# Design notes: an antibody Fv against Halolactibacillus glutaredoxin

Target, glutaredoxin from Halolactibacillus (possibly one domain of it): MMRRGSELVLYTRPLCGDCQQAKAYLNDLNIAYKQKNVEDHQQVEAELVTITGSKIVPAFVFYKKGLFGNSKVTKTFIGFHTNKKVIDARLSDLKNN

Starting antibody, each chain numbered sequentially from its first residue: VH: EVQLLESGGGLVQPGGSLRLSCAASGFTFSSRVMSWVRQAPGKGLEWVSAISPDGSSAYYADSVKGRFTISRDNSKNTLYLQMNSLRAEDTAVYYCAKDEGKPIGIYFWGQGTLVTVSS VL: DIVMTQSPDSLAVSLGERATINCKSSQSLYDLILSLNLLAWYQQKPGQPPKLLIYWASTRASGVPDRFSGSGSGTDFTLTISSLQAEDVAVYYCQQSYSDGPTFGQGTKVEIK

In silico complex, binder last:
């Protein structure tokens, strides 16, 4: 079953090579995503740590919108290259939705 | 101007059934989450049920699951609440409520319709 | 279900004085994706439906006077009426929209002392 309503937030940091590769990859696939830069505000890094348990970027956070537009995190991946296979699988589901 | 006009309230015996309607106007009904919220006489607010814009998903408070059914007819701009197996504790004013499609709460409320469940 | 607990249940305040209402939730209402506390405050006067005052914990709804302010985050929230007016006599409710089953606090009645 396709994952209806799934959306993606990418957490990044300035001067992060893997983050640039993750962004290029998502852009090449025409995947819509929100980007959150952890250095824009200390709250953003705190969010990342609460969601994933670490400060490591890039972090892929998949979520669904609830009935009233509230957010439900469904899956997270810390790091791009080490998780590329599973990220590919999830993005294929999201794109086909 | 947004209007929500509830109807169908009245007196009913325990174990009975009642169907509430809410006629909506002044906004794109099919694009909004709609809710029922109730308030027992002299008591606080209790959310009862909500339904997605296309009607494909419906949600219920535990107190009414299995007894109440929310539905909508987008061609008639009407929200419904079918209430079965009514109990005395279901006695309340029932408000039709419009969500703004953002998690900001209930921006607009109808005037309500009174349901009394009594022997 | 997320339990919303208000304190006090009732409050008597002199005209022009400050009224403070607390709301506590059984779990955090901070939406980590939206970066918002999904907490609203409502005013209900006798014989009327509720009226939205505050959403996202601290944002005033359109047309709400400046004397109403909301604060707090996570599980602890406060509604403040900085200078109580006669027309502010009402019952006030907090509500969470963090879950798909929004719930209300039990209400706080505000009266003139």
């Amino acid at each position: 079953m396709m994952r209806r309503g799934s959306e993606l937030v990418l957490y990044t940091r300035p001067l992060c090579g893997d983050c640039q590769q993750a962004k290029a990859y998502l852009n090449d696939l025409n995947i819509a995503y929100k980007q959150k830069n952890v250095e824009d505000h200390q709250q953003v890094e705190a969010e990342l740590v609460t969601i994933t348990g670490s400060k490591i970027v890039p972090a892929f956070v998949f979520y669904k919108k609830g009935l009233f537009g509230n957010s439900k995190v469904t899956k997270t991946f810390i790091g791009f290259h080490t998780n590329k296979k599973v990220i590919d699988a999830r993005l294929s589901d999201l794109k086909n939705n | 101007e947004v209007q929500l006009l509830e109807s169908g309230g009245g007196l009913v015996q325990p174990g009975g059934s009642l169907r509430l309607s809410c006629a909506a106007s002044g906004f794109t009904f099919s694009s909004r989450v709609m809710s029922w919220v109730r308030q027992a006489p002299g008591k606080g607010l209790e959310w009862v049920s909500a339904i997605s814009p296309d009607g494909s998903s419906a949600y219920y408070a535990d107190s009414v699951k299995g007894r109440f059914t929310i539905s909508r007819d987008n061609s008639k701009n009407t929200l419904y609440l079918q209430m079965n197996s009514l109990r005395a504790e279901d006695t309340a004013v029932y408000y039709c409520a419009k969500d703004e499609g953002k998690p900001i709460g209930i921006y607009f409320w109808g005037q309500g319709t009174l349901v009394t469940v009594s022997s | 279900d997320i339990v919303m607990t208000q304190s006090p249940d009732s409050l008597a305040v002199s005209l022009g004085e400050r009224a403070t209402i607390n709301c506590k939730s059984s779990q955090s209402l901070y939406d980590l994706i939206l970066s918002l506390n999904l907490l609203a405050w409502y005013q209900q006067k006798p014989g009327q439906p509720p009226k939205l005052l505050i959403y996202w914990a601290s944002t005033r709804a359109s047309g709400v006077p400046d004397r109403f302010s909301g604060s707090g985050s996570g599980t602890d929230f406060t509604l403040t009426i900085s200078s109580l007016q006669a027309e502010d006599v009402a019952v006030y409710y907090c509500q969470q929209s963090y879950s798909d089953g929004p719930t209300f606090g039990q209400g706080t009645k505000v009266e003139i002392k």

Every structure and every verdict on binding below comes from computation; nothing here has been measured.

## Heavy-chain CDR-H3

The first design puts glycine in place of heavy-chain Lys102. In the starting antibody, which is the first incumbent, this lysine makes only slight contact with the target's Phe68. What the mutation does to predicted binding is weaken it, so Lys102 stays. Gly102 grazes the target's Phe68 and Gly69, and heavy-chain Tyr59 now packs against Phe68 as well. Over on the light chain, however, Asp100 loses its side-chain hydrogen bond to the backbone of the target's Leu67. Glycine's extra flexibility may unsettle the loop, though the contacts alone don't settle the matter.

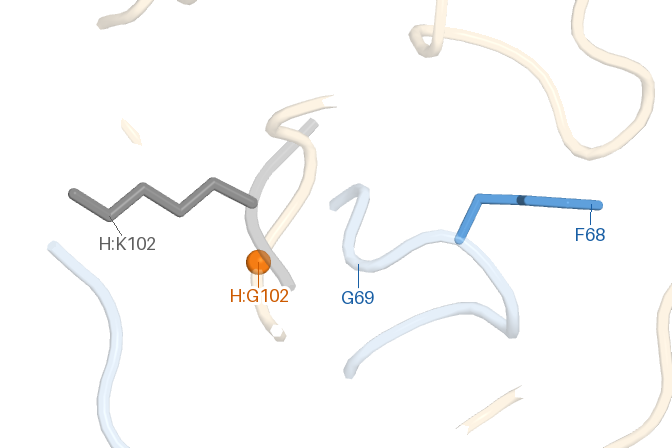
Close-up of glycine (orange) in place of heavy-chain Lys102 (gray), with the target's Phe68 and Gly69 in blue. In every panel, a dashed line is a polar contact in that particular model; the text counts only contacts that most of the models share.

## Light-chain CDR-L1

The next design has isoleucine in place of light-chain Asp31. The aspartate side chain hydrogen-bonds to the target's Ser71, both to its side chain and to its backbone, and also packs against it. Quick pass on isoleucine at 31: it is predicted to hurt binding badly, and the incumbent stands. The model finds no placement it trusts, so there are no new contacts to read. A likely reason is that isoleucine's side chain cannot hydrogen-bond to Ser71.

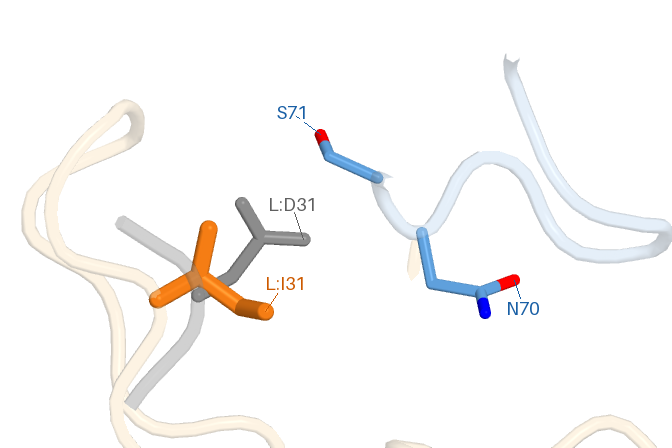
Close-up of isoleucine in place of light-chain Asp31, laid onto the earlier design's pose, with the target's Asn70 and Ser71.

Further along the same loop, glutamine replaces light-chain Leu38, which packs against the target's Asn70. Glutamine at 38, when compared with the incumbent, produces much looser predicted binding, and Leu38 is kept. Gln38 manages only a glancing contact with Asn70. Exchanging a greasy side chain for a polar one probably costs some packing, but one weakened contact seems too little to explain so large a drop.

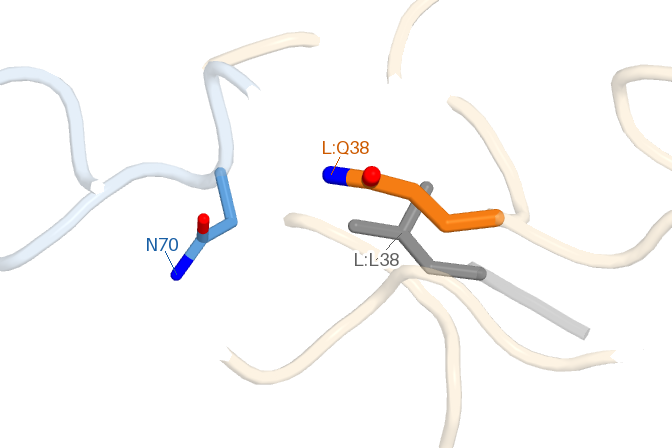
Close-up of glutamine in place of light-chain Leu38, with the target's Asn70.

Another design has tyrosine in place of light-chain Leu32. The leucine packs against the target's Glu47, Thr50 and Ile51, while its backbone hydrogen-bonds to Lys36. Tyrosine at 32, set against this target, is a probable impairment by prediction, and the incumbent is unchanged. Tyr32 still packs on Glu47 and Ile51 but loses Thr50 and the backbone bond to Lys36. Its neighbors suffer too: light-chain Tyr30 drops its hydrogen bonds to the target's Gln43 and Glu47, and light-chain Ile33 no longer packs on Val9. The larger aromatic side chain probably crowds this stretch.

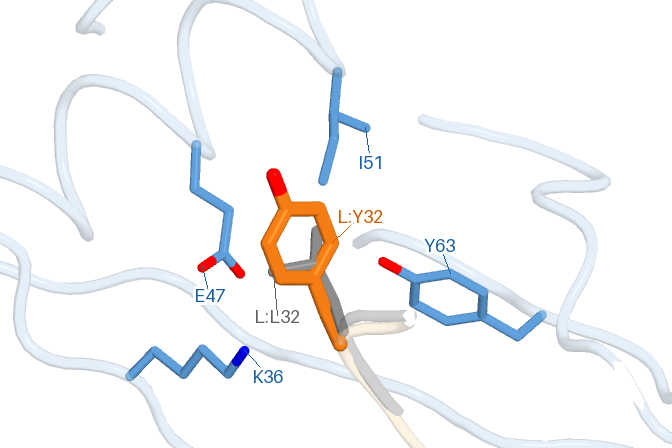
Close-up of tyrosine in place of light-chain Leu32, with the old binder laid onto the new pose and the target's Lys36, Glu47, Ile51 and Tyr63.

## Around the Leu67–Phe68 loop: CDR-L3 and CDR-H1

In CDR-L3, tyrosine takes the place of light-chain Asp100. This aspartate forms a salt bridge with the target's Lys72, hydrogen-bonds through its side chain to the backbone of Leu67, and packs on Gly66 and Leu67. In this model, tyrosine at 100 appears to leave the binder far worse at binding the target, so Asp100 remains. No trustworthy pose emerges, and the new contacts can't be described. Losing the negative charge opposite Lys72 is the plainest explanation.

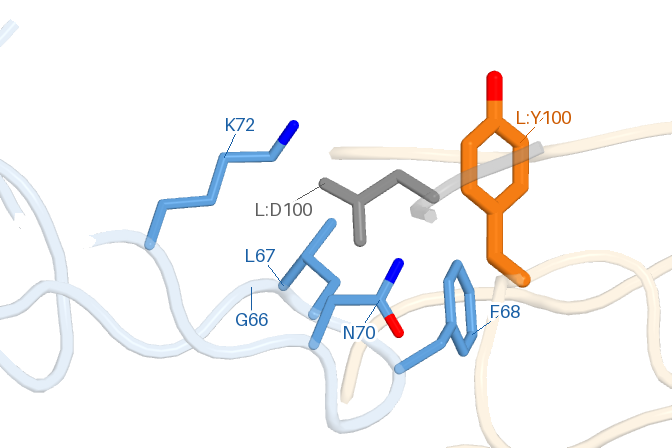
Close-up of tyrosine in place of light-chain Asp100, with the target's Gly66, Leu67, Phe68, Asn70 and Lys72.

In CDR-H1, histidine replaces heavy-chain Ser35, a small residue that just reaches the target's Phe68. Binding is evaluated in the model for histidine at 35, which hurts it; the incumbent carries on. His35 does pack more fully on Phe68, yet light-chain Asp100 loses its hydrogen bond to the backbone of Leu67. The bulkier side chain may shift the surroundings enough to cost more than it adds.

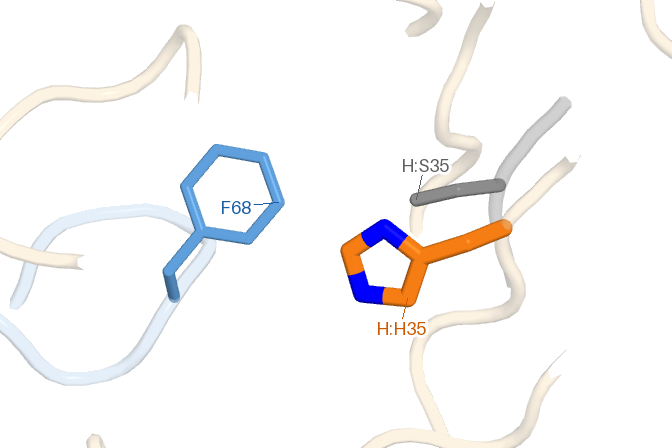
Close-up of histidine in place of heavy-chain Ser35, with the target's Phe68.

## CDR-L1 beside Gln43, Glu47 and the strands

Back in CDR-L1, methionine stands in place of light-chain Tyr30, which hydrogen-bonds to the target's Gln43 and Glu47. What methionine does to binding, by prediction, is weaken it, and Tyr30 is retained. Met30 holds no lasting contact with the target, and light-chain Leu32 stops packing on Glu47. Methionine lacks tyrosine's hydroxyl group, which probably explains the lost hydrogen bonds.

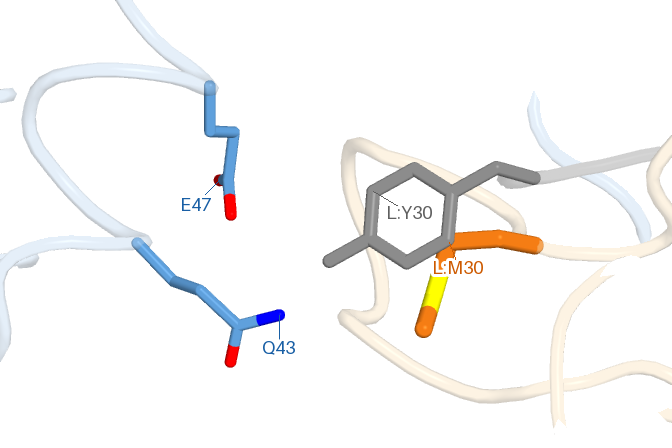
Close-up of methionine in place of light-chain Tyr30, with the target's Gln43 and Glu47.

Light-chain Asp31 comes up again, this time with glutamate in its place. The incumbent's aspartate still has its hydrogen bonds and packing at the target's Ser71. Quick pass on glutamate at 31: it seems to hurt predicted binding severely, and the aspartate holds its place. Once more the model reaches no dependable pose. Glutamate keeps the negative charge, so charge alone is apparently not enough; the longer side chain may fit poorly where the shorter one reaches Ser71.

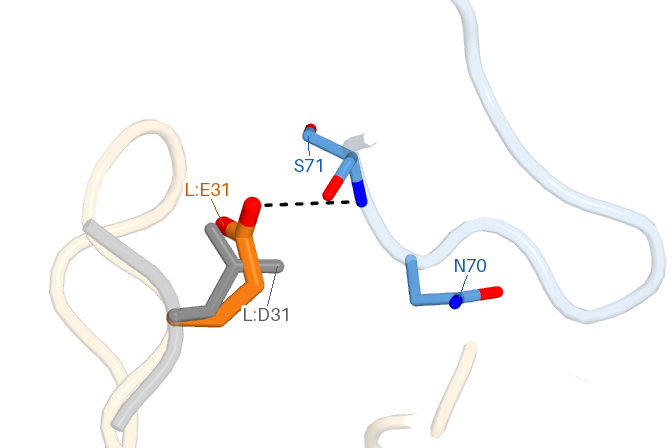
Close-up of glutamate in place of light-chain Asp31, with the target's Asn70 and Ser71.

Next, lysine goes in place of light-chain Ser35, which hydrogen-bonds to the target's Lys36 and Glu47. Lysine at 35, when compared with the incumbent, produces far looser predicted binding, so the serine stays. Lys35 settles on nothing in the target. Light-chain Tyr30 also loses its hydrogen bonds to Gln43 and Glu47, and light-chain Leu32 its packing on Thr50. A long, positively charged side chain is probably unwelcome so close to the target's Lys36.

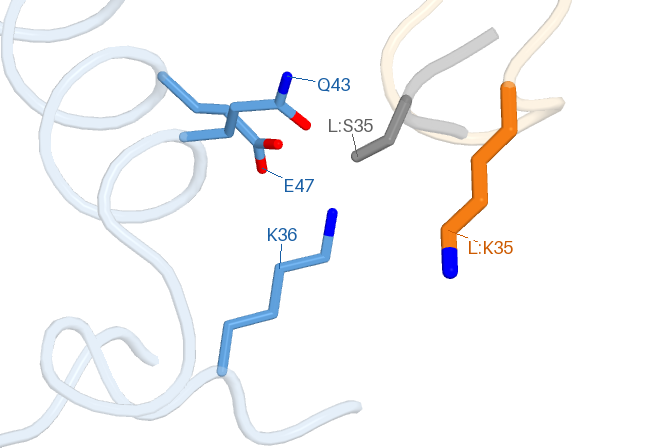
Close-up of lysine in place of light-chain Ser35, with the target's Lys36, Gln43 and Glu47.

One residue earlier, phenylalanine replaces light-chain Ile33. The isoleucine packs on the target's Val9, Tyr63, Ser71 and Val73, and its backbone hydrogen-bonds to Lys36. Phenylalanine at 33, set against this target, is a probable impairment in the model, and the incumbent holds. Phe33 keeps all the old packing and adds Ile51 and Val61, but the backbone bond to Lys36 is gone. Light-chain Ser35 loses its hydrogen bonds to Lys36 and Glu47, and light-chain Tyr30 its bond to Glu47. The larger ring seems to gain greasy contact at the expense of the polar contacts around it.

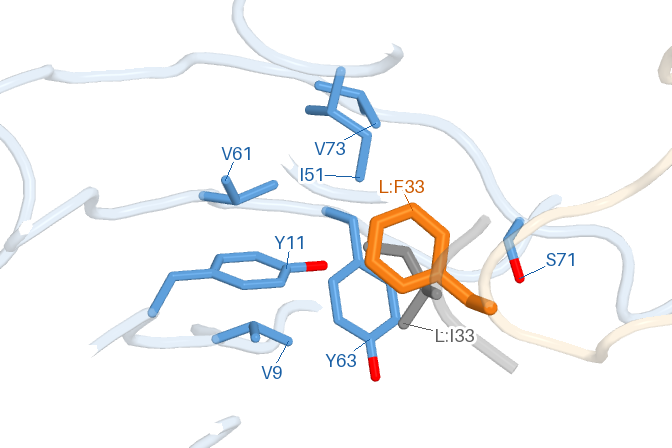
Close-up of phenylalanine in place of light-chain Ile33, with the target's Val9, Tyr11, Ile51, Val61, Tyr63, Ser71 and Val73.

## Light-chain CDR-L3

In CDR-L3, leucine takes the place of light-chain Pro102, which packs on the target's Phe68. In this model, leucine at 102 appears to leave the binder better at binding the target, and this design becomes the incumbent. Leu102 packs on the same Phe68, so the listed contacts don't account for the gain. Leucine's more flexible greasy side chain may simply settle better against the aromatic ring.

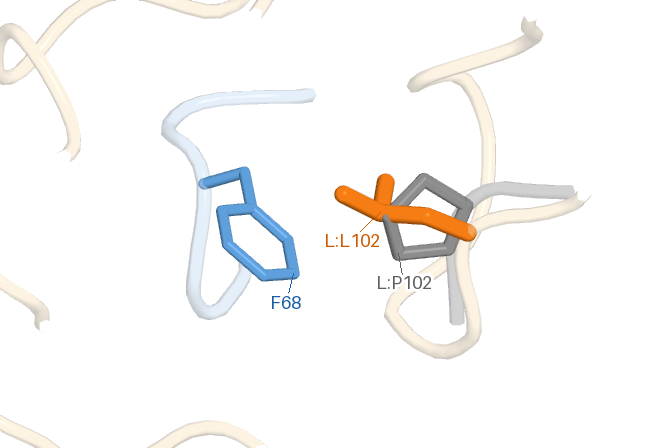
Close-up of leucine in place of light-chain Pro102, with the target's Phe68.

With Leu102 in place, isoleucine replaces light-chain Tyr98, whose backbone hydrogen-bonds to the target's Asn70. Binding is evaluated computationally for isoleucine at 98, which helps it; the incumbent now carries both Leu102 and Ile98. The backbone bond to Asn70 is still there, as might be expected of a contact that doesn't use the side chain. Why isoleucine should be better than tyrosine, the contacts don't say.

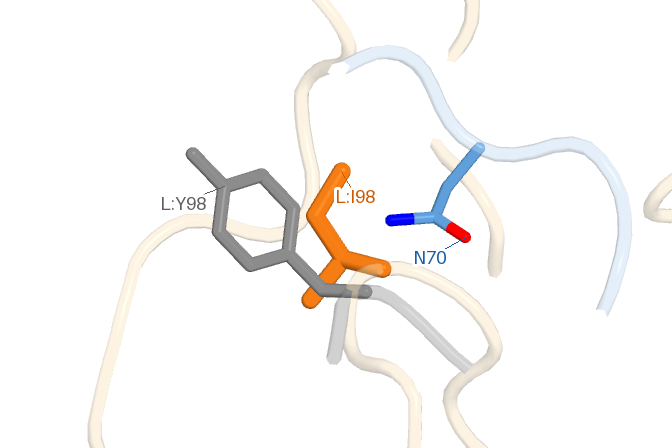
Close-up of isoleucine in place of light-chain Tyr98, with the target's Asn70.

## CDR-L1 at Ser35 and Ile33

On this new background, aspartate goes in place of light-chain Ser35, which still bonds to the target's Lys36 and Glu47. What aspartate does to predicted binding is weaken it greatly, and the mutation is dropped. Asp35 has no stable partner on the target. Light-chain Tyr30 loses its packing on Gln43 and Glu47 and its hydrogen bond to Glu47. New contacts appear elsewhere, from the backbone of light-chain Leu32 to Lys34 and from light-chain Asp100 to Gly66 and Asn70, but they evidently don't compensate. Repulsion between Asp35 and the target's Glu47 is a plausible cause.

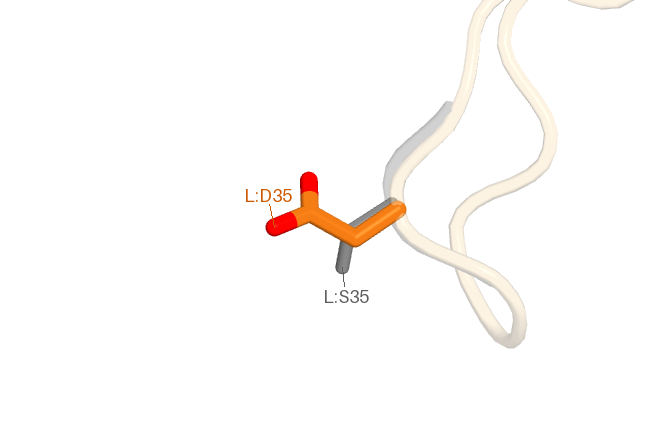
Close-up of aspartate in place of light-chain Ser35, with the old binder laid onto the new pose and no target residue close enough to be drawn.

Glycine is another replacement for the same Ser35 and its two hydrogen bonds. Quick pass on glycine at 35: predicted to hurt binding heavily, leaving the incumbent as it was. Gly35 makes no durable contact, and light-chain Tyr30 stops packing on Gln43 and Glu47. With no side chain, glycine cannot replace the serine's hydrogen bonds.

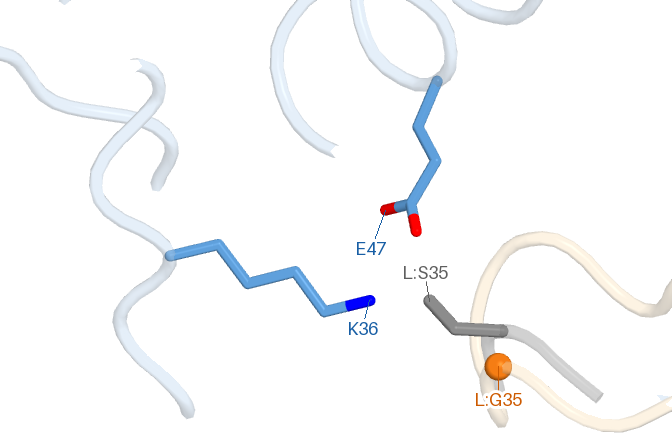
Close-up of glycine in place of light-chain Ser35, with the target's Lys36 and Glu47.

Histidine then replaces light-chain Ile33, which in the incumbent still packs on Val9, Tyr63, Ser71 and Val73 and bonds to Lys36 through its backbone. Histidine at 33, when compared with the incumbent, produces much looser predicted binding and is not kept. His33 hydrogen-bonds to the target's Glu7 and packs on Glu7, Tyr63 and Ser71, while its backbone bonds to Lys34 instead of Lys36. Packing on Val9 and Val73 is lost, as are light-chain Tyr30's packing on Gln43 and bond to Glu47, and light-chain Ser35's bond to Lys36. A polar ring probably suits this greasy patch less well than isoleucine.

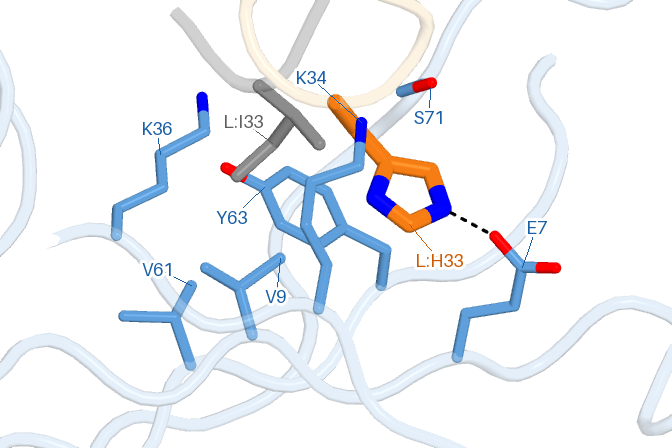
Close-up of histidine in place of light-chain Ile33, with the target's Glu7, Val9, Lys34, Lys36, Val61, Tyr63 and Ser71.

## The best design

The best design is the starting antibody with light-chain Leu102 and Ile98, and its predicted binding is far better than the start's: VH: EVQLLESGGGLVQPGGSLRLSCAASGFTFSSRVMSWVRQAPGKGLEWVSAISPDGSSAYYADSVKGRFTISRDNSKNTLYLQMNSLRAEDTAVYYCAKDEGKPIGIYFWGQGTLVTVSS VL: DIVMTQSPDSLAVSLGERATINCKSSQSLYDLILSLNLLAWYQQKPGQPPKLLIYWASTRASGVPDRFSGSGSGTDFTLTISSLQAEDVAVYYCQQSISDGLTFGQGTKVEIK

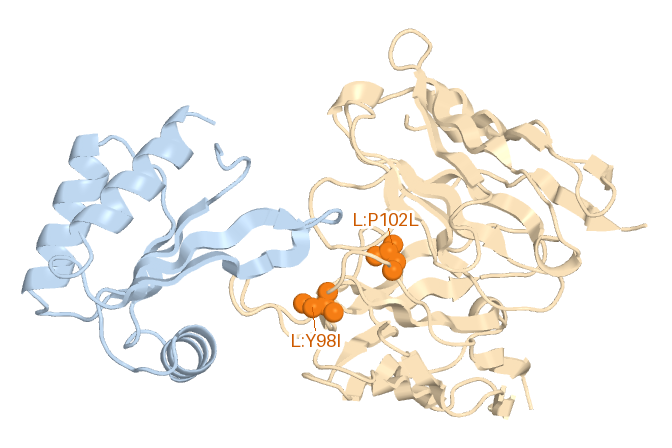
The whole final complex, with the target in pale blue, the binder in pale orange, and the side chains that differ from the start as orange spheres.

## What this target wants from a binder

The predictions favor a light-chain CDR-L1 that stays close to its starting form. Position 31 wants a short, acidic side chain at the target's Ser71: neither greasy isoleucine nor the longer glutamate serves. Position 35 wants serine, small and able to hydrogen-bond near Lys36 and Glu47; lysine, aspartate and glycine all fail badly. Position 33 wants a compact greasy residue against Val9, Tyr63 and Val73, with phenylalanine costly and histidine more so. Tyrosine at 30, leucine at 32 and leucine at 38 are each favored over the single alternative tried.

In CDR-L3, the predictions favor keeping an acidic residue at 100 to pair with Lys72. They also favor leucine over proline at 102, against Phe68, and isoleucine over tyrosine at 98, though the reasons for both gains remain uncertain and isoleucine was tested only with Leu102 present.

The heavy chain mostly covers Leu67 and Phe68, with Val33, Trp47, Ala50 and Tyr59; none of these was varied. Nearby, glycine at 102 and histidine at 35 are best avoided. Histidine at 35 and phenylalanine at 33 share a caution: a larger side chain can add packing and still weaken predicted binding when neighboring hydrogen bonds are lost.